Target, the rpiR-type helix-turn-helix domain of the Escherichia coli transcriptional regulator HexR: MNMLEKIQSQLEHLSKSERKVAEVILASPDNAIHSSIAAMALEANVSEPTVNRFCRSMDTRGFPDFKLHLAQSLANG

Starting design, a 69-residue minibinder: MTREDIESLIRIYRAVLPELRRLIEILATYSPEEARIYLGEYAVQEPRDAVEAFESATRTLAELERMAA

Co-folded model of the target and the binder:
Amino acid sequence: MNMLEKIQSQLEHLSKSERKVAEVILASPDNAIHSSIAAMALEANVSEPTVNRFCRSMDTRGFPDFKLHLAQSLANG
Amino acid sequence: MTREDIESLIRIYRAVLPELRRLIEILATYSPEEARIYLGEYAVQEPRDAVEAFESATRTLAELERMAA
Repeated sequence: MNMLEKIQSQLEHLSKSERKVAEVILASPDNAIHSSIAAMALEANVSEPTVNRFCRSMDTRGFPDFKLHLAQSLANG
Repeated sequence: MTREDIESLIRIYRAVLPELRRLIEILATYSPEEARIYLGEYAVQEPRDAVEAFESATRTLAELERMAA
């Protein structure tokens, strides 16, 4: 399951704040890959810890690791 | 994957690896309480998880570079 499919499958299980992160990423995956955690938090109107919780909900080891998985999903697919 | 895809991934991995290395350095240098100051309560990772992410990314970058050679 690629990262975009995983995000969509998990939407109903995310907190309200985590869902805001998911929606920003799904709207522009390329932007997410090139964003800092601070920029992502600002865009989604959440805290940086919320961005990290979102990443861990996607079975990744934080936002840097999440970006790599997302980039691989886009390249493969 | 196309050659363009491989080269794009290489650029992304090269940009992200220093972020992972910095995270490992913070976790290795500071106590958990001190690391929370820099990373926030929910951003603090198990040191093992950060090392595994870095090692995995390093292996993947090496593979991509071989594919692009």

The site was largely helical. Binder helix 1 lay along a mostly nonpolar surface formed by target Ile33, Pro64, Leu68, Ala71 and Ala75, bordered by Lys67 and Gln72. Binder helices 3 and 4 met a more polar region that included target Pro49, Arg56, Arg61 and Asp65. Every structure and binding outcome described here was computed, not measured.

## Variant 1

The D5Q/P18A/Y38M/A53V variant was predicted to bind more tightly than the starting design and became the current lead. Binder Gln5 hydrogen-bonded to the backbone of target Ala75, which the shorter aspartate had only grazed. Binder Val53 met target Arg61 and Asp65, as alanine had, and binder Asp49 gained a salt bridge to Arg61. Binder positions 18 and 38 made no lasting contact, so positions 5 and 53 were the likelier contributors, though neither mutation was tested alone.

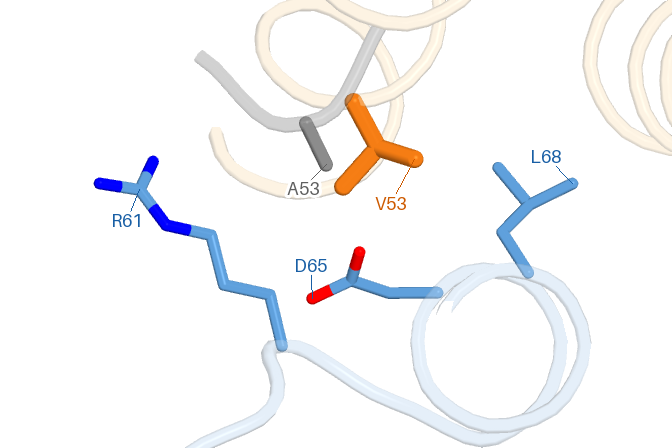
A53V, with the old side chain in gray, the new one in orange, and target Arg61, Asp65 and Leu68 in blue. Only one of the repeated predictions is pictured each time, with dashes for its possible hydrogen bonds; the text counts only contacts that most of the models share.

## Variant 2

Q45E left predicted binding about the same and was not kept. Binder Gln45 had hydrogen-bonded to the backbone of target Arg61, whereas glutamate only brushed that region. The bond apparently mattered little, or was offset by new packing of binder Val16 against target Lys67.

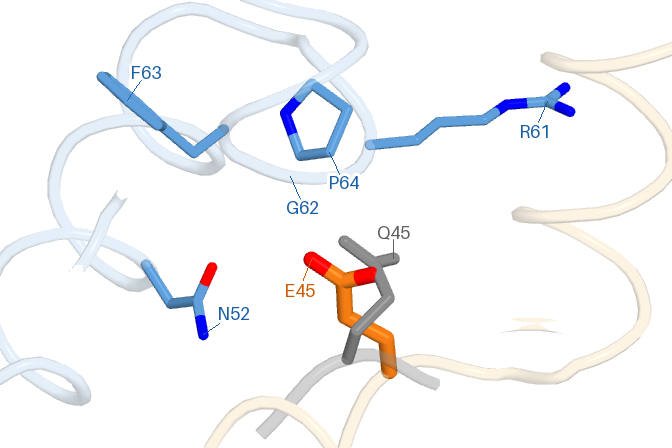
Q45E with target Asn52, Arg61, Gly62, Phe63 and Pro64.

## Variant 3

With Y13A/A43Y/E46D, the binder was predicted to bind much more weakly than the current lead. Removing the Tyr13 ring cost the binder its packing against target Leu68 and a hydrogen bond to Gln72. The new binder Tyr43 reached target Ile37 and Pro64, the pose shifted, and binder Leu9 and Ile12 left target Ala71. Either the lost ring or the added one could have unseated helix 1.

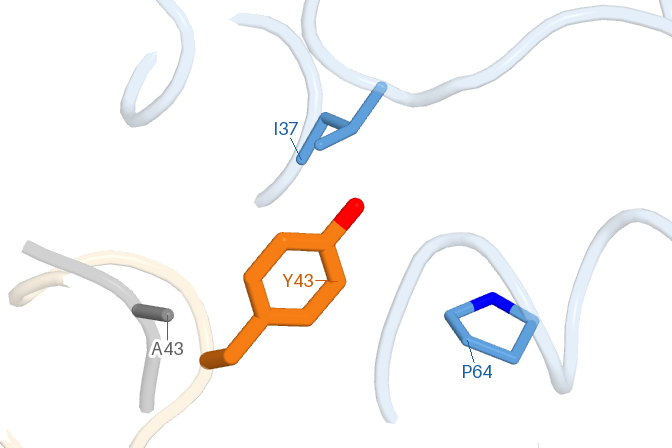
A43Y with target Ile37 and Pro64, the old binder overlaid on the new pose.

## Variant 4

The single mutant V53M was predicted to bind far more weakly. Methionine still touched target Arg61 and Asp65, but binder Gln45 lost its hydrogen bond to Arg61, and binder Asp49 lost its packing and salt bridge with the same residue. The longer side chain probably disturbed the network around this arginine, and the current lead kept valine.

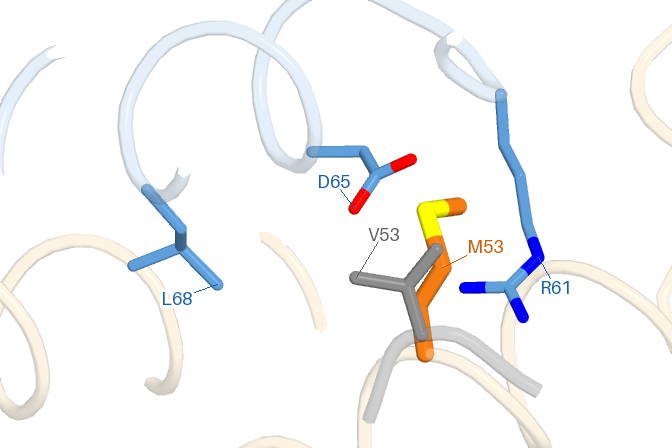
V53M with target Arg61, Asp65 and Leu68.

## Variant 5

S8F gave a design that was predicted to bind more tightly, and it became the current lead. Serine had made no stable contact, but the phenyl ring lay against target Ile33, Ala71 and Ala75. Binder Leu9, Ile12 and Val16 also gained contacts with target Gln72, His34 and Lys67, respectively. The two small target alanines plausibly left room for a ring to cover exposed nonpolar surface.

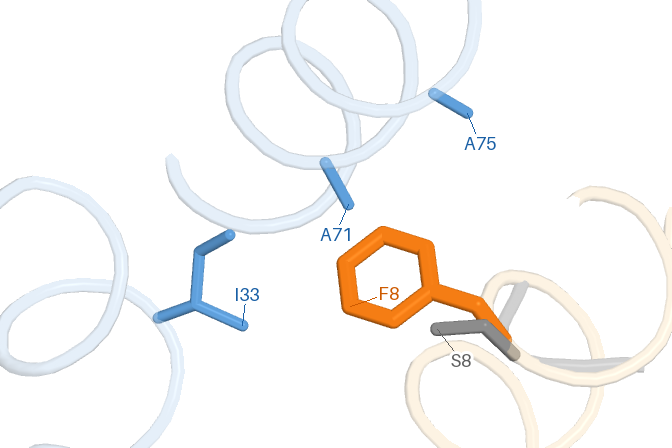
S8F with target Ile33, Ala71 and Ala75.

## Variant 6

The L39V/Y42G/E46Y variant was predicted to bind more tightly, and all three mutations entered the current lead. Binder Tyr42 had only skimmed target Glu48, whereas the Gly42 backbone hydrogen-bonded to target Glu48 and Asn52. In the binder's adjoining loop, Tyr46 packed against target Asn52 and Arg56, where glutamate had hardly made contact. Binder Gln45 switched from target Arg61 to Pro49 and Asn52, which binder Val44 released, while position 39 stayed off the interface. Glycine may have let the backbone approach as tyrosine added a flat packing surface, but their effects were not separated.

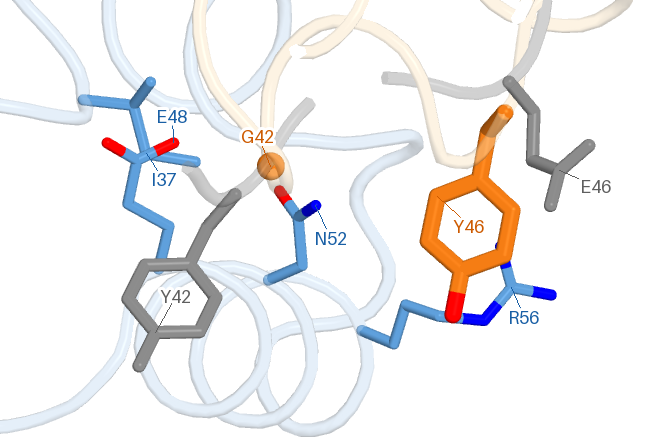
Y42G/E46Y with target Ile37, Glu48, Asn52 and Arg56, the old binder overlaid on the new pose.

## Variant 7

Carrying D49Y, the binder was predicted to bind more weakly. Tyrosine packed against target Arg61, Gly62 and Pro64 but could not replace the aspartate's salt bridge to Arg56. The backbone hydrogen bonds from binder Glu41 and Gly42 to target Glu48 also disappeared. Beside two arginines, a negative charge appeared more useful than extra bulk.

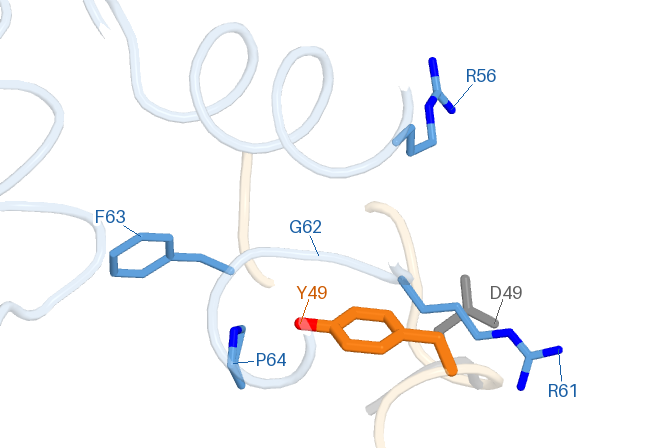
D49Y with target Arg56, Arg61, Gly62, Phe63 and Pro64.

## Variant 8

Q5W/F8Y/Q45S produced a variant predicted to bind much more weakly. Binder Trp5 rested on target Leu74 and Ala75 without the glutamine's hydrogen bond. Binder Tyr8 left the nonpolar patch and hydrogen-bonded to target Asp30, perhaps because its hydroxyl favored a polar partner. The short binder Ser45 no longer reached target Pro49 or Asn52. Any of these losses could have contributed.

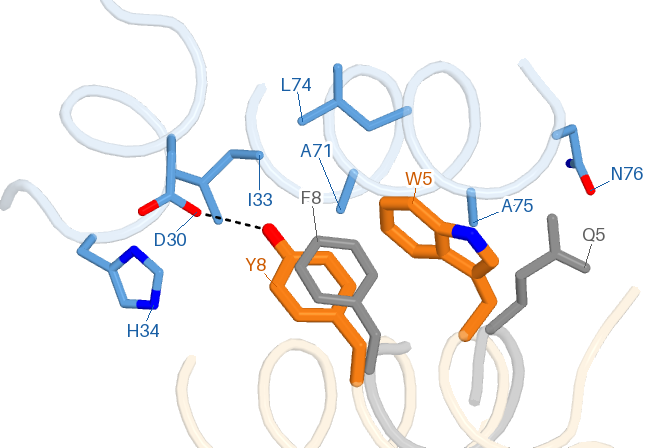
Q5W/F8Y with target Asp30, Ile33, His34, Ala71, Leu74, Ala75 and Asn76.

## Variant 9

The F8W/E41Y/D49E variant was predicted to bind about as tightly as the current lead, which was retained. Binder Trp8 covered the same target residues as phenylalanine, and binder Glu49 preserved the salt bridge to target Arg56. Binder Tyr41 stayed against target Pro49 but lost the backbone hydrogen bond to Glu48. Conserving both the aromatic ring and the charge at position 49 probably explained why so little changed.

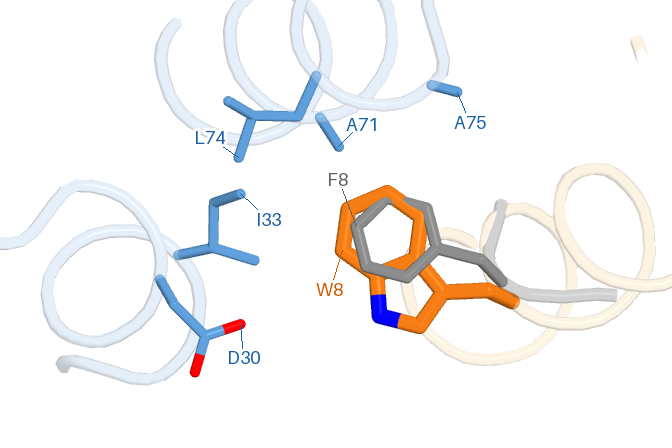
F8W with target Asp30, Ile33, Ala71, Leu74 and Ala75.

## Variant 10

After F8A/L27F/Y46E/V53A, the design was predicted to bind far more weakly. Binder Ala8 could not reach the patch around target Ala71, and binder Glu46 gave up the tyrosine's packing against target Asn52 and Arg56. Binder Ala53 kept its partners, and position 27 remained out of contact. The loss of two interface rings was the likeliest cause.

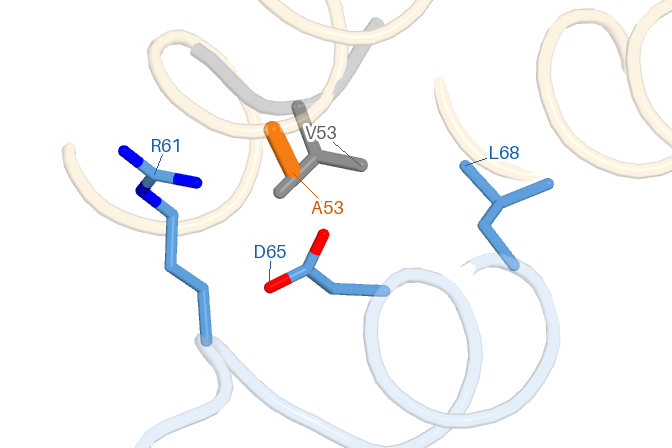
V53A with target Arg61, Asp65 and Leu68.

## Variant 11

The combination I12V/T29A/G42N/A43N was predicted to bind more weakly. The shorter binder Val12 lost target His34, and binder Phe8 lost target Ile33 and Leu74. Binder Asn42 hydrogen-bonded to target Asn52 and Arg56, but the backbone bonds from positions 41 and 42 to target Glu48 were gone. Binder Ala29 and Asn43 had no steady partners. The new polar contacts apparently did not make up for the losses.

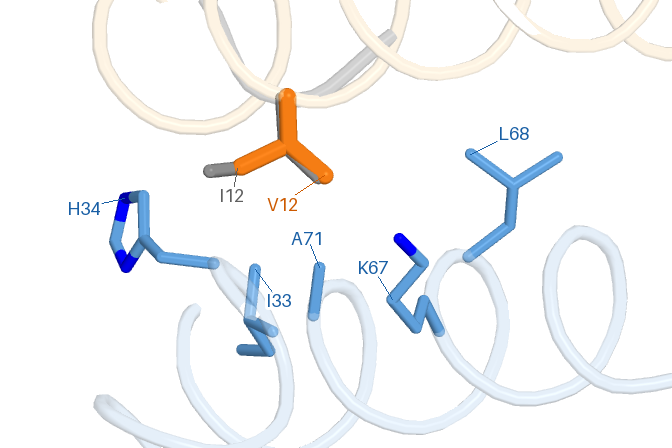
I12V with target Ile33, His34, Lys67, Leu68 and Ala71.

## Variant 12

With V16L alone, the binder was predicted to bind more weakly. Leucine retained target Lys67 and Leu68 but lost Pro64. Further along the helix, binder Phe8 parted from target Ile33 and Leu74, and binder Ile12 from target His34. This suggested a close fit at position 16, where one extra carbon and different branching could disturb the packing of helix 1.

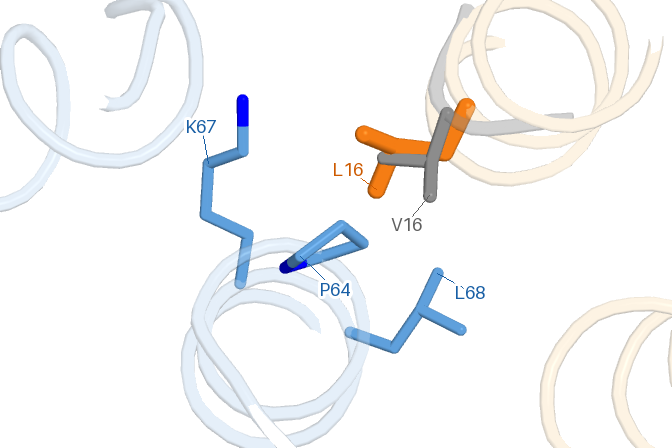
V16L with target Pro64, Lys67 and Leu68.

## Variant 13

The F8V/V16Y/E19L/S56I variant was predicted to bind much more weakly. It could not be placed reliably on the target, so its contacts offered no explanation. Chemically, the mutations removed the binder's ring at position 8, enlarged position 16 and eliminated the charge through which Glu19 had paired with target Lys67.

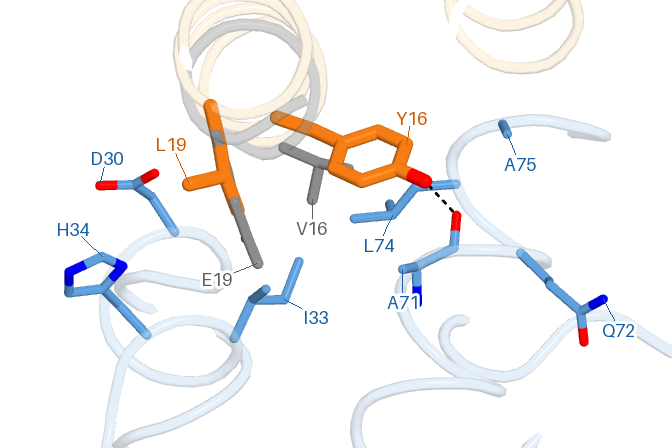
V16Y/E19L with target Asp30, Ile33, His34, Ala71, Gln72, Leu74 and Ala75, the old binder overlaid on the new pose.

## Variant 14

I12V/A15P/I37A made no appreciable difference to predicted binding, and the current lead stood. Binder Val12 kept target Ala71 but lost Ile33 and His34, while binder positions 15 and 37 had no lasting contact before or after. The tolerance of valine here suggested that I12V alone did not account for the weaker prediction for variant 11.

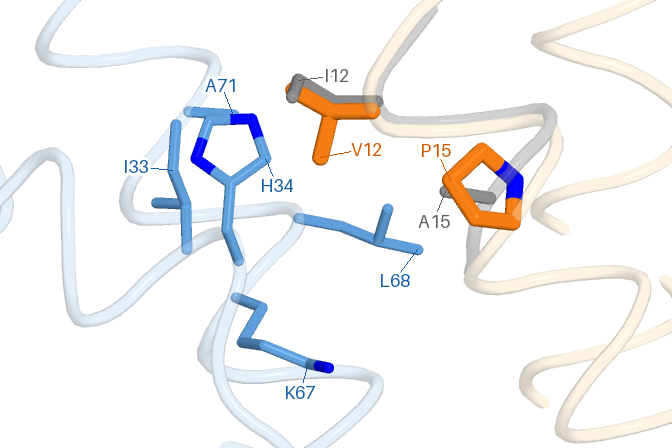
I12V/A15P with target Ile33, His34, Lys67, Leu68 and Ala71.

## Variant 15

A design bearing F8W/V16W/L20F was predicted to bind far more weakly, and no dependable binding arrangement emerged. Tryptophan at binder position 8 had been tolerated in variant 9. Crowding near target Pro64, where binder Val16 and Leu20 had both packed, was therefore a plausible but unconfirmed cause.

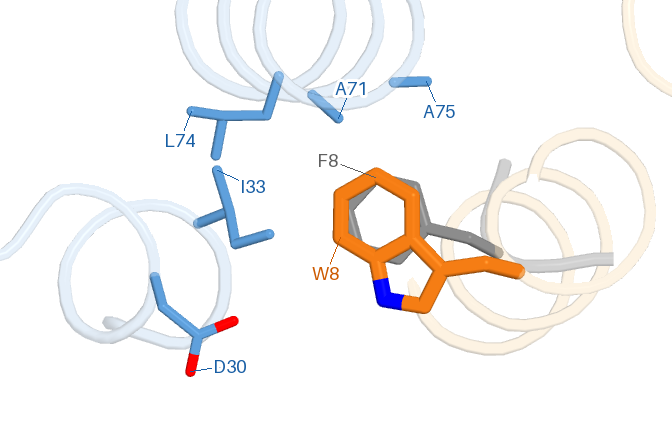
F8W with target Asp30, Ile33, Ala71, Leu74 and Ala75.

## Variant 16

On its own, F8W left predicted binding essentially unchanged and was not adopted. Like the phenyl ring, the indole covered target Ile33, Ala71, Leu74 and Ala75. The patch seemed to accept either ring, which pointed to the mutations at binder positions 16 and 20 as the difficulty in variant 15.

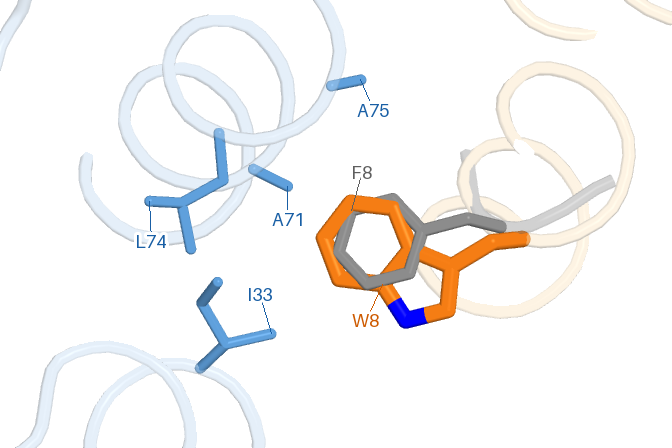
F8W with target Ile33, Ala71, Leu74 and Ala75.

## Variant 17

The V16L/E41V/V53R/A57W variant was predicted to bind much more weakly, with a placement too uncertain for contacts to be assigned. V16L had already been unfavorable alone. Arginine at binder position 53 would also have put a long, positive side chain beside target Arg61, and binder Trp57 might have crowded target Leu68.

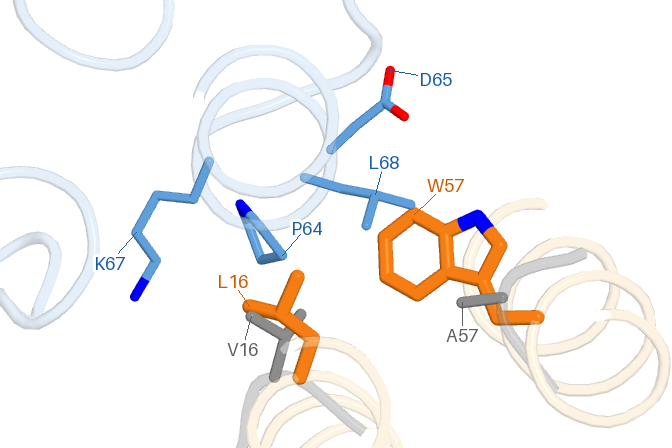
V16L/A57W with target Pro64, Asp65, Lys67 and Leu68.

## The resulting design

Variant 6 was the best design overall. It carried D5Q/S8F/P18A/Y38M/L39V/Y42G/E46Y/A53V, had a confidently modelled interface, and was predicted to bind far more tightly than the starting design.

Final sequence: MTREQIEFLIRIYRAVLAELRRLIEILATYSPEEARIMVGEGAVQYPRDAVEVFESATRTLAELERMAA

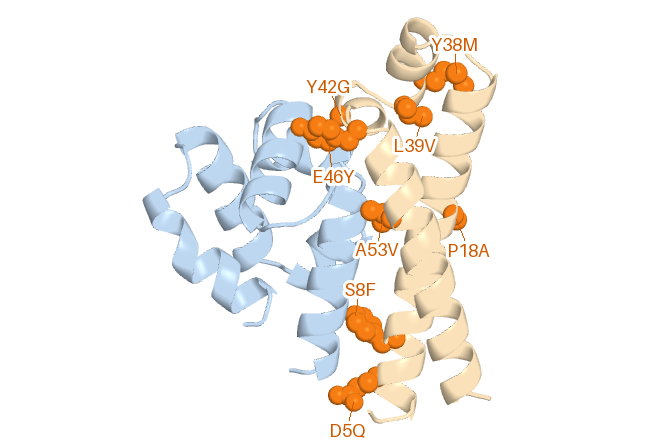
The final complex, with the target in pale blue, the binder in pale orange, and side chains that differ from the start as orange spheres.

Along binder helix 1, the predictions favored phenylalanine or tryptophan at position 8, covering target Ile33, Ala71, Leu74 and Ala75, and a compact valine at position 16 against target Pro64 and Leu68. Binder Leu9, Ile12 and Leu20 completed the nonpolar face, with valine tolerated at position 12. Binder Gln5, Tyr13 and Glu19 supplied polar contacts to the target's Ala75 backbone, Gln72 and Lys67, respectively, although none was tested in isolation.

On the polar side, the predictions favored binder Gly42 and Tyr46, introduced together, alongside Gln45 against the target surface spanning Glu48, Asn52 and Arg56. They also favored an acidic residue at binder position 49 for target Arg56, and a small side chain such as valine at position 53 beside target Arg61, which also paired with binder Glu52. They disfavored enlarging binder positions 16 or 53, exchanging the charge at 49 for a ring, and combinations that stripped the rings from positions 8, 13 or 46.